Tuning a minibinder against a Chloroflexota histidine kinase

The target was a protein annotated as a histidine kinase from Chloroflexota, possibly just one domain of it. Its binding site was a set of helices and an adjoining loop, with exposed hydrophobic side chains and several acidic ones.

Target sequence: MSKISLILADDHAVVRSGLRMLLEAQPDMQIVAEVESGTEAVEKVESLRPNVILMDIQMPGVSGIEATREIRRIAPDTAVLALTMHEDDQYFFEMLNAGASGYVPKRAAPDELLTAIRTVARGEVFLYPSLATRLVQDYLKRDEEDEQNQVYDELTPREREVLILIAEGLSNAEIGEKLVISVKTVDRHRENIMRKLNMHSRIDLVKYAIKRGLIDLDE

Starting binder: SRRERFRKILKALIIAIGKEAGSEELLRELERRYEGATTVKELKEGMRELAAMLEEVLERKRRAQ

Computed backbone of the complex, before any changes:
């Protein structure tokens, strides 16, 4: 494999200097540019087409998530390796969905960062091991929530009314009385709601309604 | 694609487990075990299983230190 071409994207000169020293010592790596904003990152990737960009997700200007999405659109062969001061799973989900190939804390040991760079340069995903279980579990949870949000829009207006009343704790009889429909009709709506949302218990529906803000716990 | 992203994450977990356990045999066994996972459902289930296994491997390493 020829040298891995790299762009460093971080607005902190001390961080870039430390990364430069580490990476220039590697015979298989070459820094081709350094940038201080997401806008510059997109511009330099477009012109230089590096193998990997080390992207600080917290730079000023265009967010690292937006820059990643644009880089993946204009230069799909460029791998984005996200660097963060924080181990926040919110950014993990969004960065991987935007197309990042890895997510590494800035405090990572030098050898761990070098491994991550070489991994993503091969077109593979790098997961920092001490974070991977929590981050993957949170990723899967958010992915399921996105699927369920899409399905909510497919509920009929009547099904949405029944869902809210279930979540407010009304029995089938109380729902039927309130909506002026038979208990059998309420059961049919409940069955349809469970099937469409891929849910299996009343507790699941209550949790869903709370998460979507359909009911308030404190009112 | 979402499926391709899940497949890459699943592979990354397998590699991490093999490395942290120090076992090439485990790496190859996991590669064989999950080679047939192709649907989104299969990939997500594999990711859950592998994440739990990685947590156990990391816990064992912490106790050995």
């Amino acid at each position: 494999m020829s040298k891995i071409s790299l762009i460093l994207a971080d607005d902190h000169a001390v961080v870039r200097s430390g990364l430069r020293m580490l990476l220039e010592a590697q015979p298989d790596m070459q820094i081709v540019a350094e940038v201080e904003s997401g806008t510059e990152a997109v511009e330099k990737v477009e012109s230089l087409r590096p193998n990997v960009i080390l992207m600080d997700i917290q730079m000023p200007g265009v967010s690292g998530i937006e820059a990643t999405r644009e880089i993946r659109r204009i230069a799909p062969d460029t791998a984005v390796l996200a660097l963060t001061m924080h181990e926040d799973d919110q950014y993990f989900f969004e960065m991987l969905n935007a197309g990042a190939s890895g997510y590494v804390p800035k405090r990572a040991a030098p050898d761990e960062l070098l491994t991550a760079i070489r991994t993503v340069a091969r077109g593979e995903v790098f997961l920092y091991p001490s974070l991977a279980t929590r981050l993957v579990q949170d990723y899967l949870k958010r992915d399921e929530e996105d699927e369920q949000n899409q399905v909510y829009d497919e509920l009929t207006p009547r099904e949405r009314e029944v869902l809210i009343l279930i979540a407010e704790g009304l029995s089938n009889a109380e729902i039927g009385e309130k909506l002026v429909i038979s208990v059998k009709t309420v059961d049919r709506h409940r069955e349809n709601i469970m099937r469409k949302l891929n849910m299996h218990s009343r507790i699941d529906l209550v949790k869903y309604a709370i998460k979507r803000g359909l009911i308030d716990l404190d009112e | 694609s979402r499926r391709e992203r899940f497949r890459k994450i699943l592979k990354a977990l397998i590699i991490a487990i093999g490395k942290e356990a120090g076992s090439e045999e485990l790496l190859r066994e996991l590669e064989r075990r999950y080679e047939g996972a192709t649907t989104v459902k299969e990939l997500k289930e594999g990711m859950r299983e592998l994440a739990a296994m990685l947590e156990e491997v990391l816990e064992r390493k912490r106790r050995a230190q």

The 65-residue binder met this site with its first and third helices. Helix 1 lay against target L96, V125, L127 and Y139, and helix 3 against T133, V136 and L140. Below, residues numbered up to 65 are the binder's, and higher numbers are the target's.

All structures here were generated by a model, and all binding effects were predicted from them, not measured. Each variant was built on the best design so far, the incumbent, and compared with it.

1. The first variant combined A16V and A51I. A16 had no steady contact, while A51 sat against target T133 and V136. Put simply, the pair was predicted to make the binder stick more tightly, and both were kept. V16 reached P129, and I51 added Q137 to its neighbours. The larger side chains probably filled space that alanine left empty, though either could have supplied the gain.

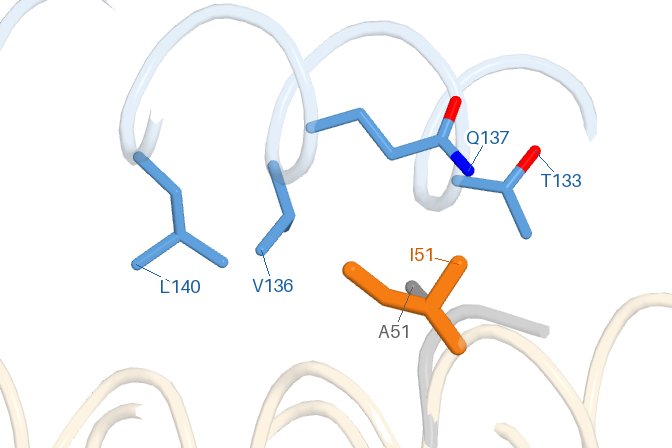
A51I beside target T133, V136, Q137 and L140, with the old side chain gray, the new one orange and target residues blue. Here and below, any dashes link polar atoms that lie close in one sampled model; some don't hold up in repeat predictions, and the text doesn't count them.

2. Next came K8T in helix 1 and E55H in helix 3. K8 rested on target V125, and E55 touched T133 and hydrogen-bonded to Q137. With these mutations, the binder's predicted rank fell far below the incumbent's. T8 still met V125, but H55 only grazed T133 and lost the hydrogen bond. That may have mattered, as may threonine's poor fit in helices.

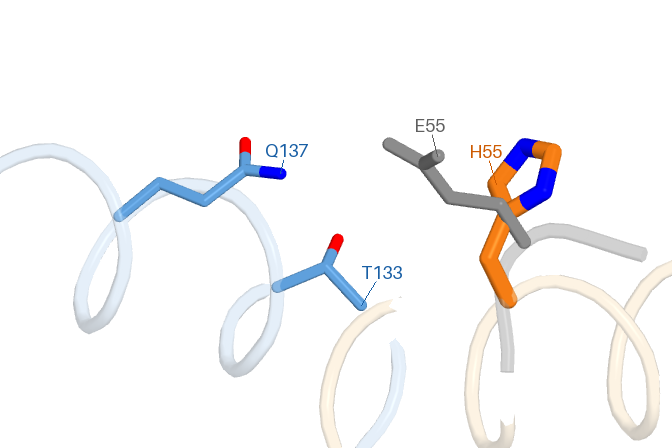
E55H with target T133 and Q137.

3. K8L and I51V changed the residue on target V125 and the one against T133, V136 and Q137. Judged against the incumbent, this variant's modelled hold was about the same, so neither was adopted. Both new side chains kept the same partners. Unless two effects cancelled, position 8 did not need its charge and position 51 could spare one carbon.

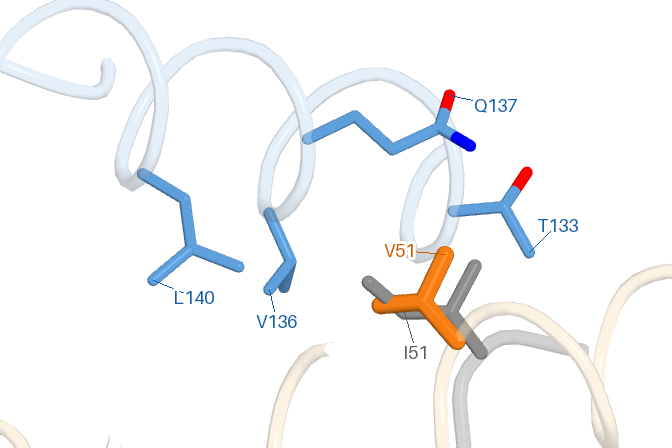
I51V among target T133, V136, Q137 and L140.

4. M47L and A52V both fell in helix 3, where M47 touched target L140 and A52 had no steady contact. I'd call the pair a predicted winner for binding, and it became the incumbent. L47 met both V136 and L140, while V52 still lacked a partner. Leucine's branched tip plausibly fitted this hydrophobic patch better than flexible methionine, although an indirect effect of V52 remained possible.

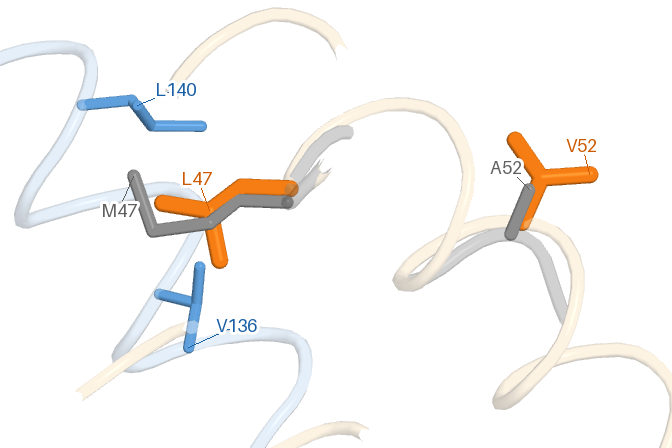
M47L and A52V, with target V136 and L140.

5. L13R was paired with L54M. L13 nestled against target L127 and V136, whereas L54 only brushed A132 and T133. In short, the binder was expected to stick far less tightly, and the incumbent stayed. The variant could not be placed reliably on the target. Pushing a charged arginine into a hydrophobic contact seemed the likelier cause.

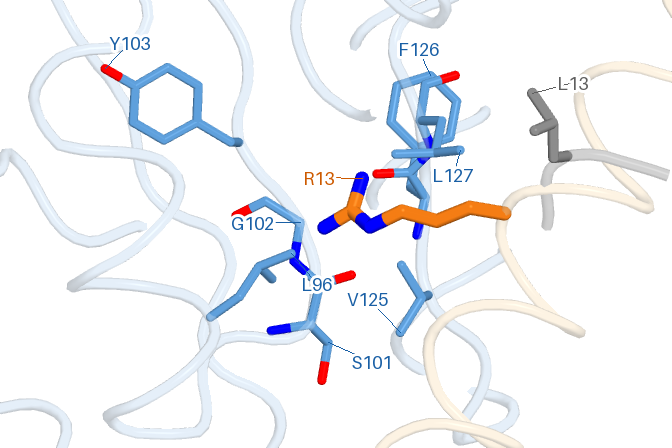
L13R overlaid on the incumbent's pose, near target L96, Y103, V125 and L127.

6. R2M and E20D altered opposite ends of helix 1. R2 formed salt bridges with target D143 and E147, and E20 leaned on P129. With these two, the binder landed far below the incumbent in predicted binding, and no trustworthy pose emerged. Methionine cannot form salt bridges, and aspartate is shorter and less suited to helices than glutamate, so either could have hurt.

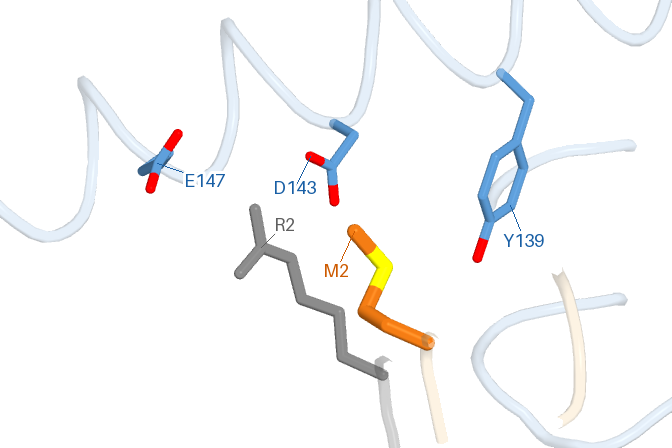
R2M overlaid on the incumbent's pose, with target Y139, D143 and E147.

7. F6Y and K8E came next. F6 lay against target Y139, L140 and D143, and K8 against V125. Compared with the incumbent's, this variant's computed hold was looser. Y6 kept its neighbours and added a hydrogen bond to D143, and E8 still touched V125. However, binder R5 traded its bonds to N97 and Y139 for one to the A100 backbone. That shift, or placing an acid near target E124, may have outweighed the new bond.

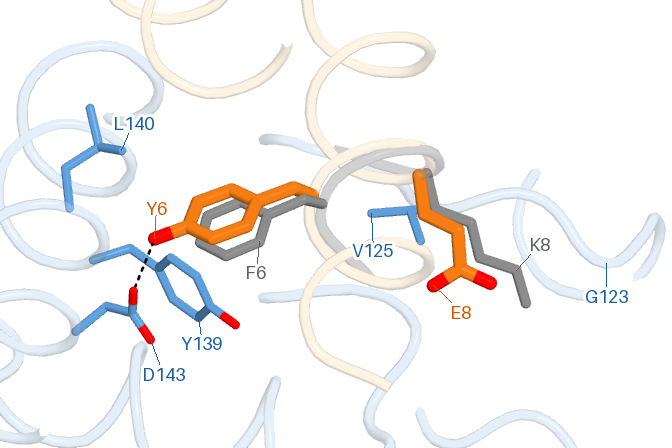
F6Y and K8E with target G123, V125, Y139, L140 and D143.

8. L13I and L47V replaced two leucines, the first touching target L127 and V136, the second V136 and L140. I'd call this a heavy loser for predicted binding. I13 lost L127 and V47 lost V136. Isoleucine and valine branch right next to the backbone, so they probably could not reach both partners as leucine had.

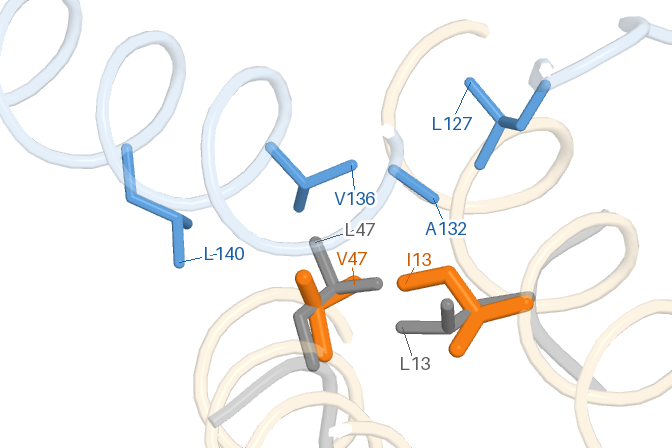
L13I and L47V with target L127, A132, V136 and L140.

9. R2Y and F6K changed the arginine paired with target D143 and E147 and the ring against Y139, L140 and D143. Put simply, the modelled binder stuck much less tightly. Y2 hydrogen-bonded to D143 but lost E147. K6 bonded to Y139 and formed a salt bridge with D143 but left L140, and binder R5 again lost N97. The new polar links apparently could not replace the original charge pairing and aromatic packing.

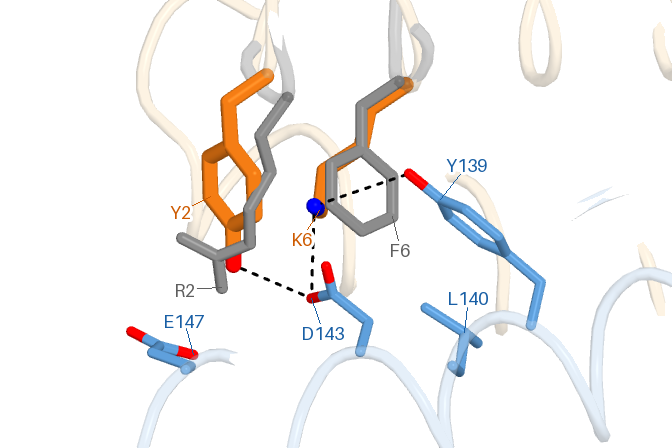
R2Y and F6K with target Y139, L140, D143 and E147.

10. L47N and I51F sat one turn apart in helix 3. L47 covered target V136 and L140, and I51 touched T133, V136 and Q137. With both mutations, the binder's expected rank was far below the incumbent's. No dependable pose was found. Asparagine may have been too polar for that patch, phenylalanine too bulky, or both.

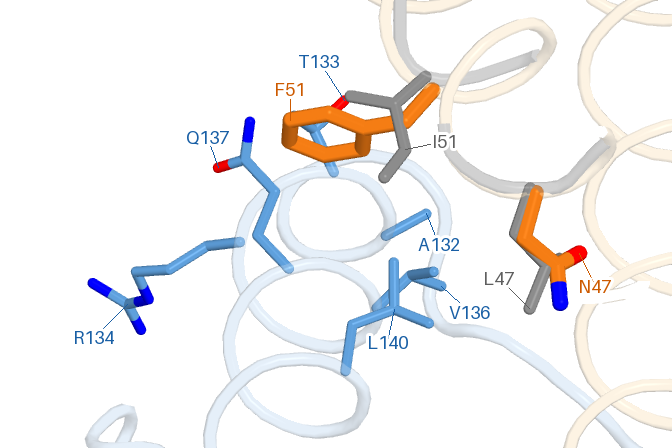
L47N and I51F overlaid on the incumbent's pose, near target T133, V136, Q137 and L140.

11. I9L and E55N followed. I9 contacted target L96, V136 and Y139, while E55 rested on T133. Judged against the incumbent, the variant's predicted hold was firmer, and both mutations were carried forward. L9 kept L96 and Y139 but exchanged V136 for L127, and N55 hydrogen-bonded to T133. A better-shaped hydrophobic fit and a short polar link could each have contributed.

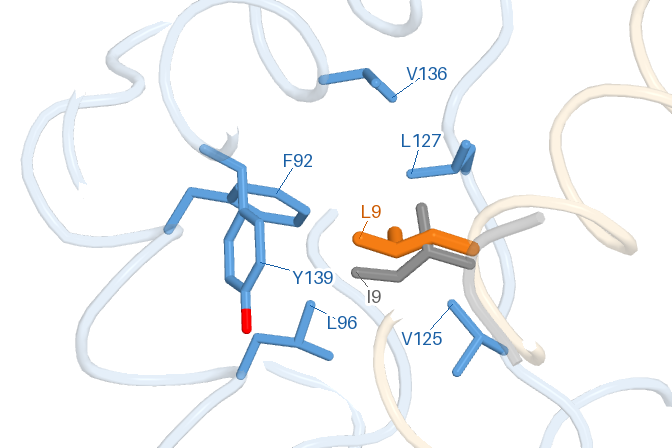
I9L among target F92, L96, V125, L127, V136 and Y139.

12. F6L was combined with R48L. F6 now touched target Y139 and D143, and R48 only skimmed L140 and E144. I'd call these a big predicted loser, and they were dropped. L48 settled onto L140, but L6 retained only Y139, and binder R5 slipped off L96. Leucine perhaps covered too little surface at position 6, though removing a positive charge near E144 might also have cost something.

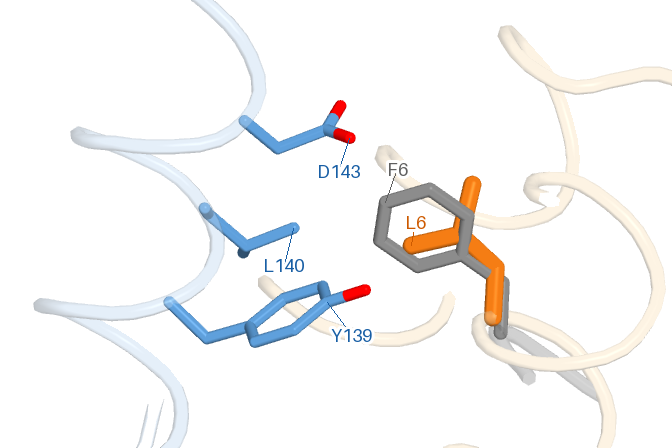
F6L with target Y139, L140 and D143.

13. E35A in helix 2 and K41R in helix 3 changed residues with no steady target contact. Simply put, the binder was predicted to stick about as before, and the incumbent remained. Neither new residue engaged the target, which probably explained the tie. Binder K44 gained a salt bridge to E144 without evident benefit.

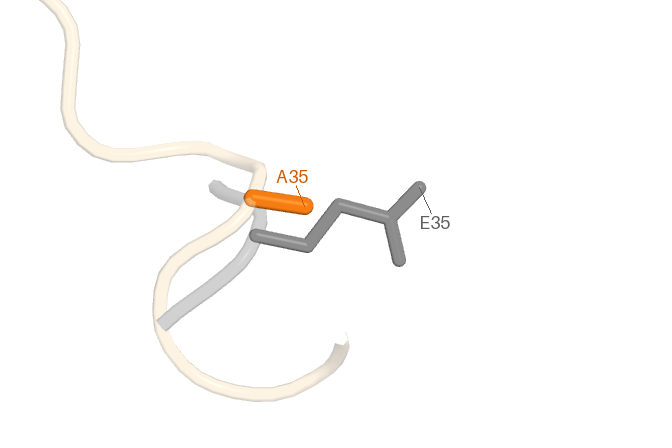
E35A, with no target residue close enough to be drawn.

14. L9Q came with I51V. L9 was seated against target L96, L127 and Y139, and I51 against V136 and Q137. With this pair, the binder's computed rank sank far below the incumbent's, and its placement became uncertain. Since I51V had appeared tolerable in variant 3, suspicion fell on the polar glutamine among hydrophobic neighbours.

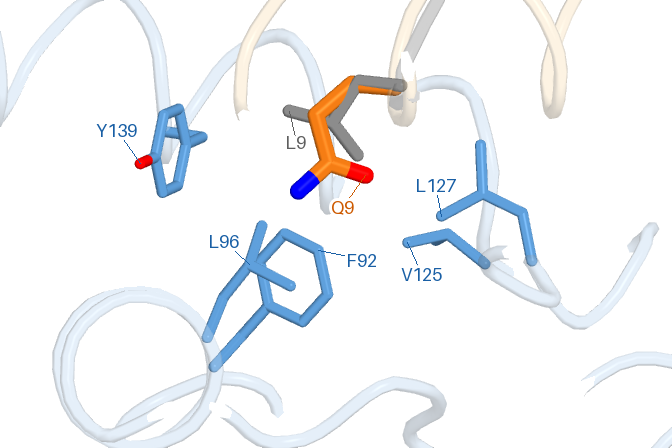
L9Q overlaid on the incumbent's pose, with target F92, L96, V125, L127 and Y139.

15. R5T and F6W changed adjacent residues in helix 1. R5 lay on target L96 and N97 and hydrogen-bonded to N97 and Y139, while F6 touched Y139 and D143. Set against the incumbent, this variant had a much looser predicted hold. T5 touched L96 and Y139 but made neither hydrogen bond, and binder K11 lost its salt bridge to E124. W6 added L140, yet that apparently could not offset the lost bonds, and its bulk may itself have been a problem.

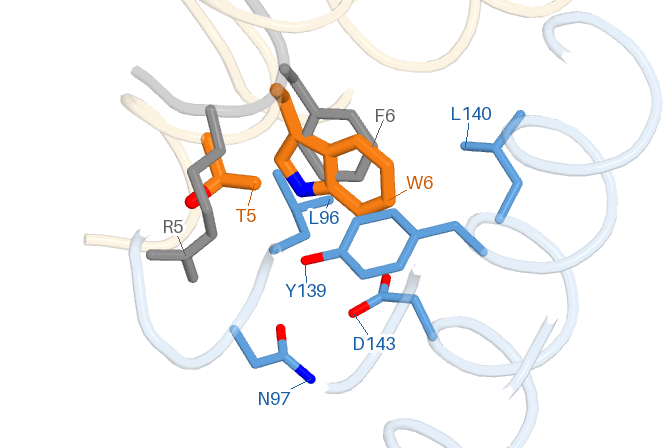
R5T and F6W with target L96, N97, Y139, L140 and D143.

16. V16A and L47I changed the valine on target P129 and the leucine spanning V136 and L140. I'd call the combination a loser for predicted binding, by a wide margin. A16 lost P129, I47 lost V136, and binder R5 came off L96. The result echoed variants 1 and 8, suggesting that reach mattered at one or both positions.

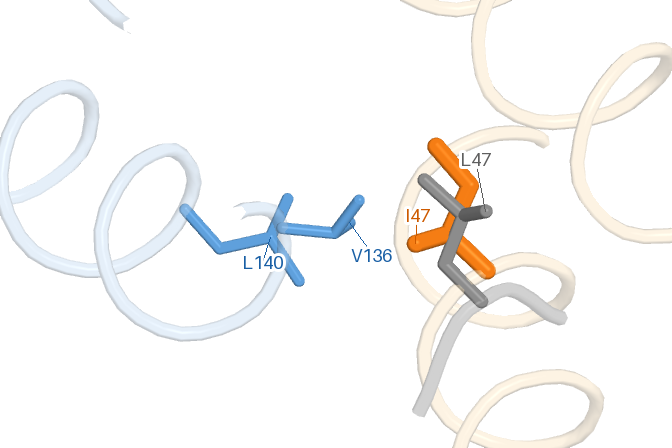
L47I with target V136 and L140.

The best design overall was variant 11, carrying I9L, A16V, M47L, A51I, A52V and E55N. It was predicted to bind far better than the start, with a confidently modelled interface.

Final binder: SRRERFRKLLKALIIVIGKEAGSEELLRELERRYEGATTVKELKEGLRELIVMLNEVLERKRRAQ

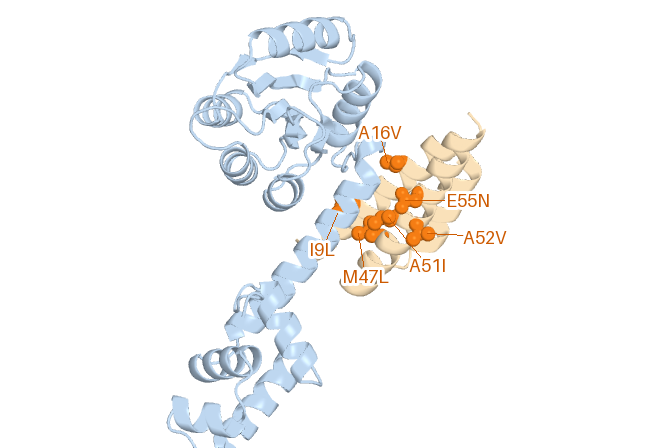
The final complex, with the target pale blue, the binder pale orange and side chains that differ from the start shown as orange spheres.

So what did this target want? Mutations always came in pairs, which left single-position lessons as inferences. The predictions favored a hydrophobic centre, with leucines at binder positions 9, 13 and 47 covering target L96, L127, V136, Y139 and L140. Around these, they favored valine at 16 against P129, isoleucine or valine at 51 against V136 and Q137, and phenylalanine at 6 against Y139.

At the rim, the preferred models kept positive side chains facing target acids: R2 and K44 with D143 and E147, and K11 with E124, although K44 and K11 were never varied. Binder R5 hydrogen-bonded to target N97 and Y139, and binder N55 to T133.

The predictions argued against polar or charged residues at 9, 13 and 47, and against swapping the central leucines for isoleucine or valine. Every variant that replaced R2, R5 or F6 also fared worse, even when it gained a hydrogen bond or an extra contact.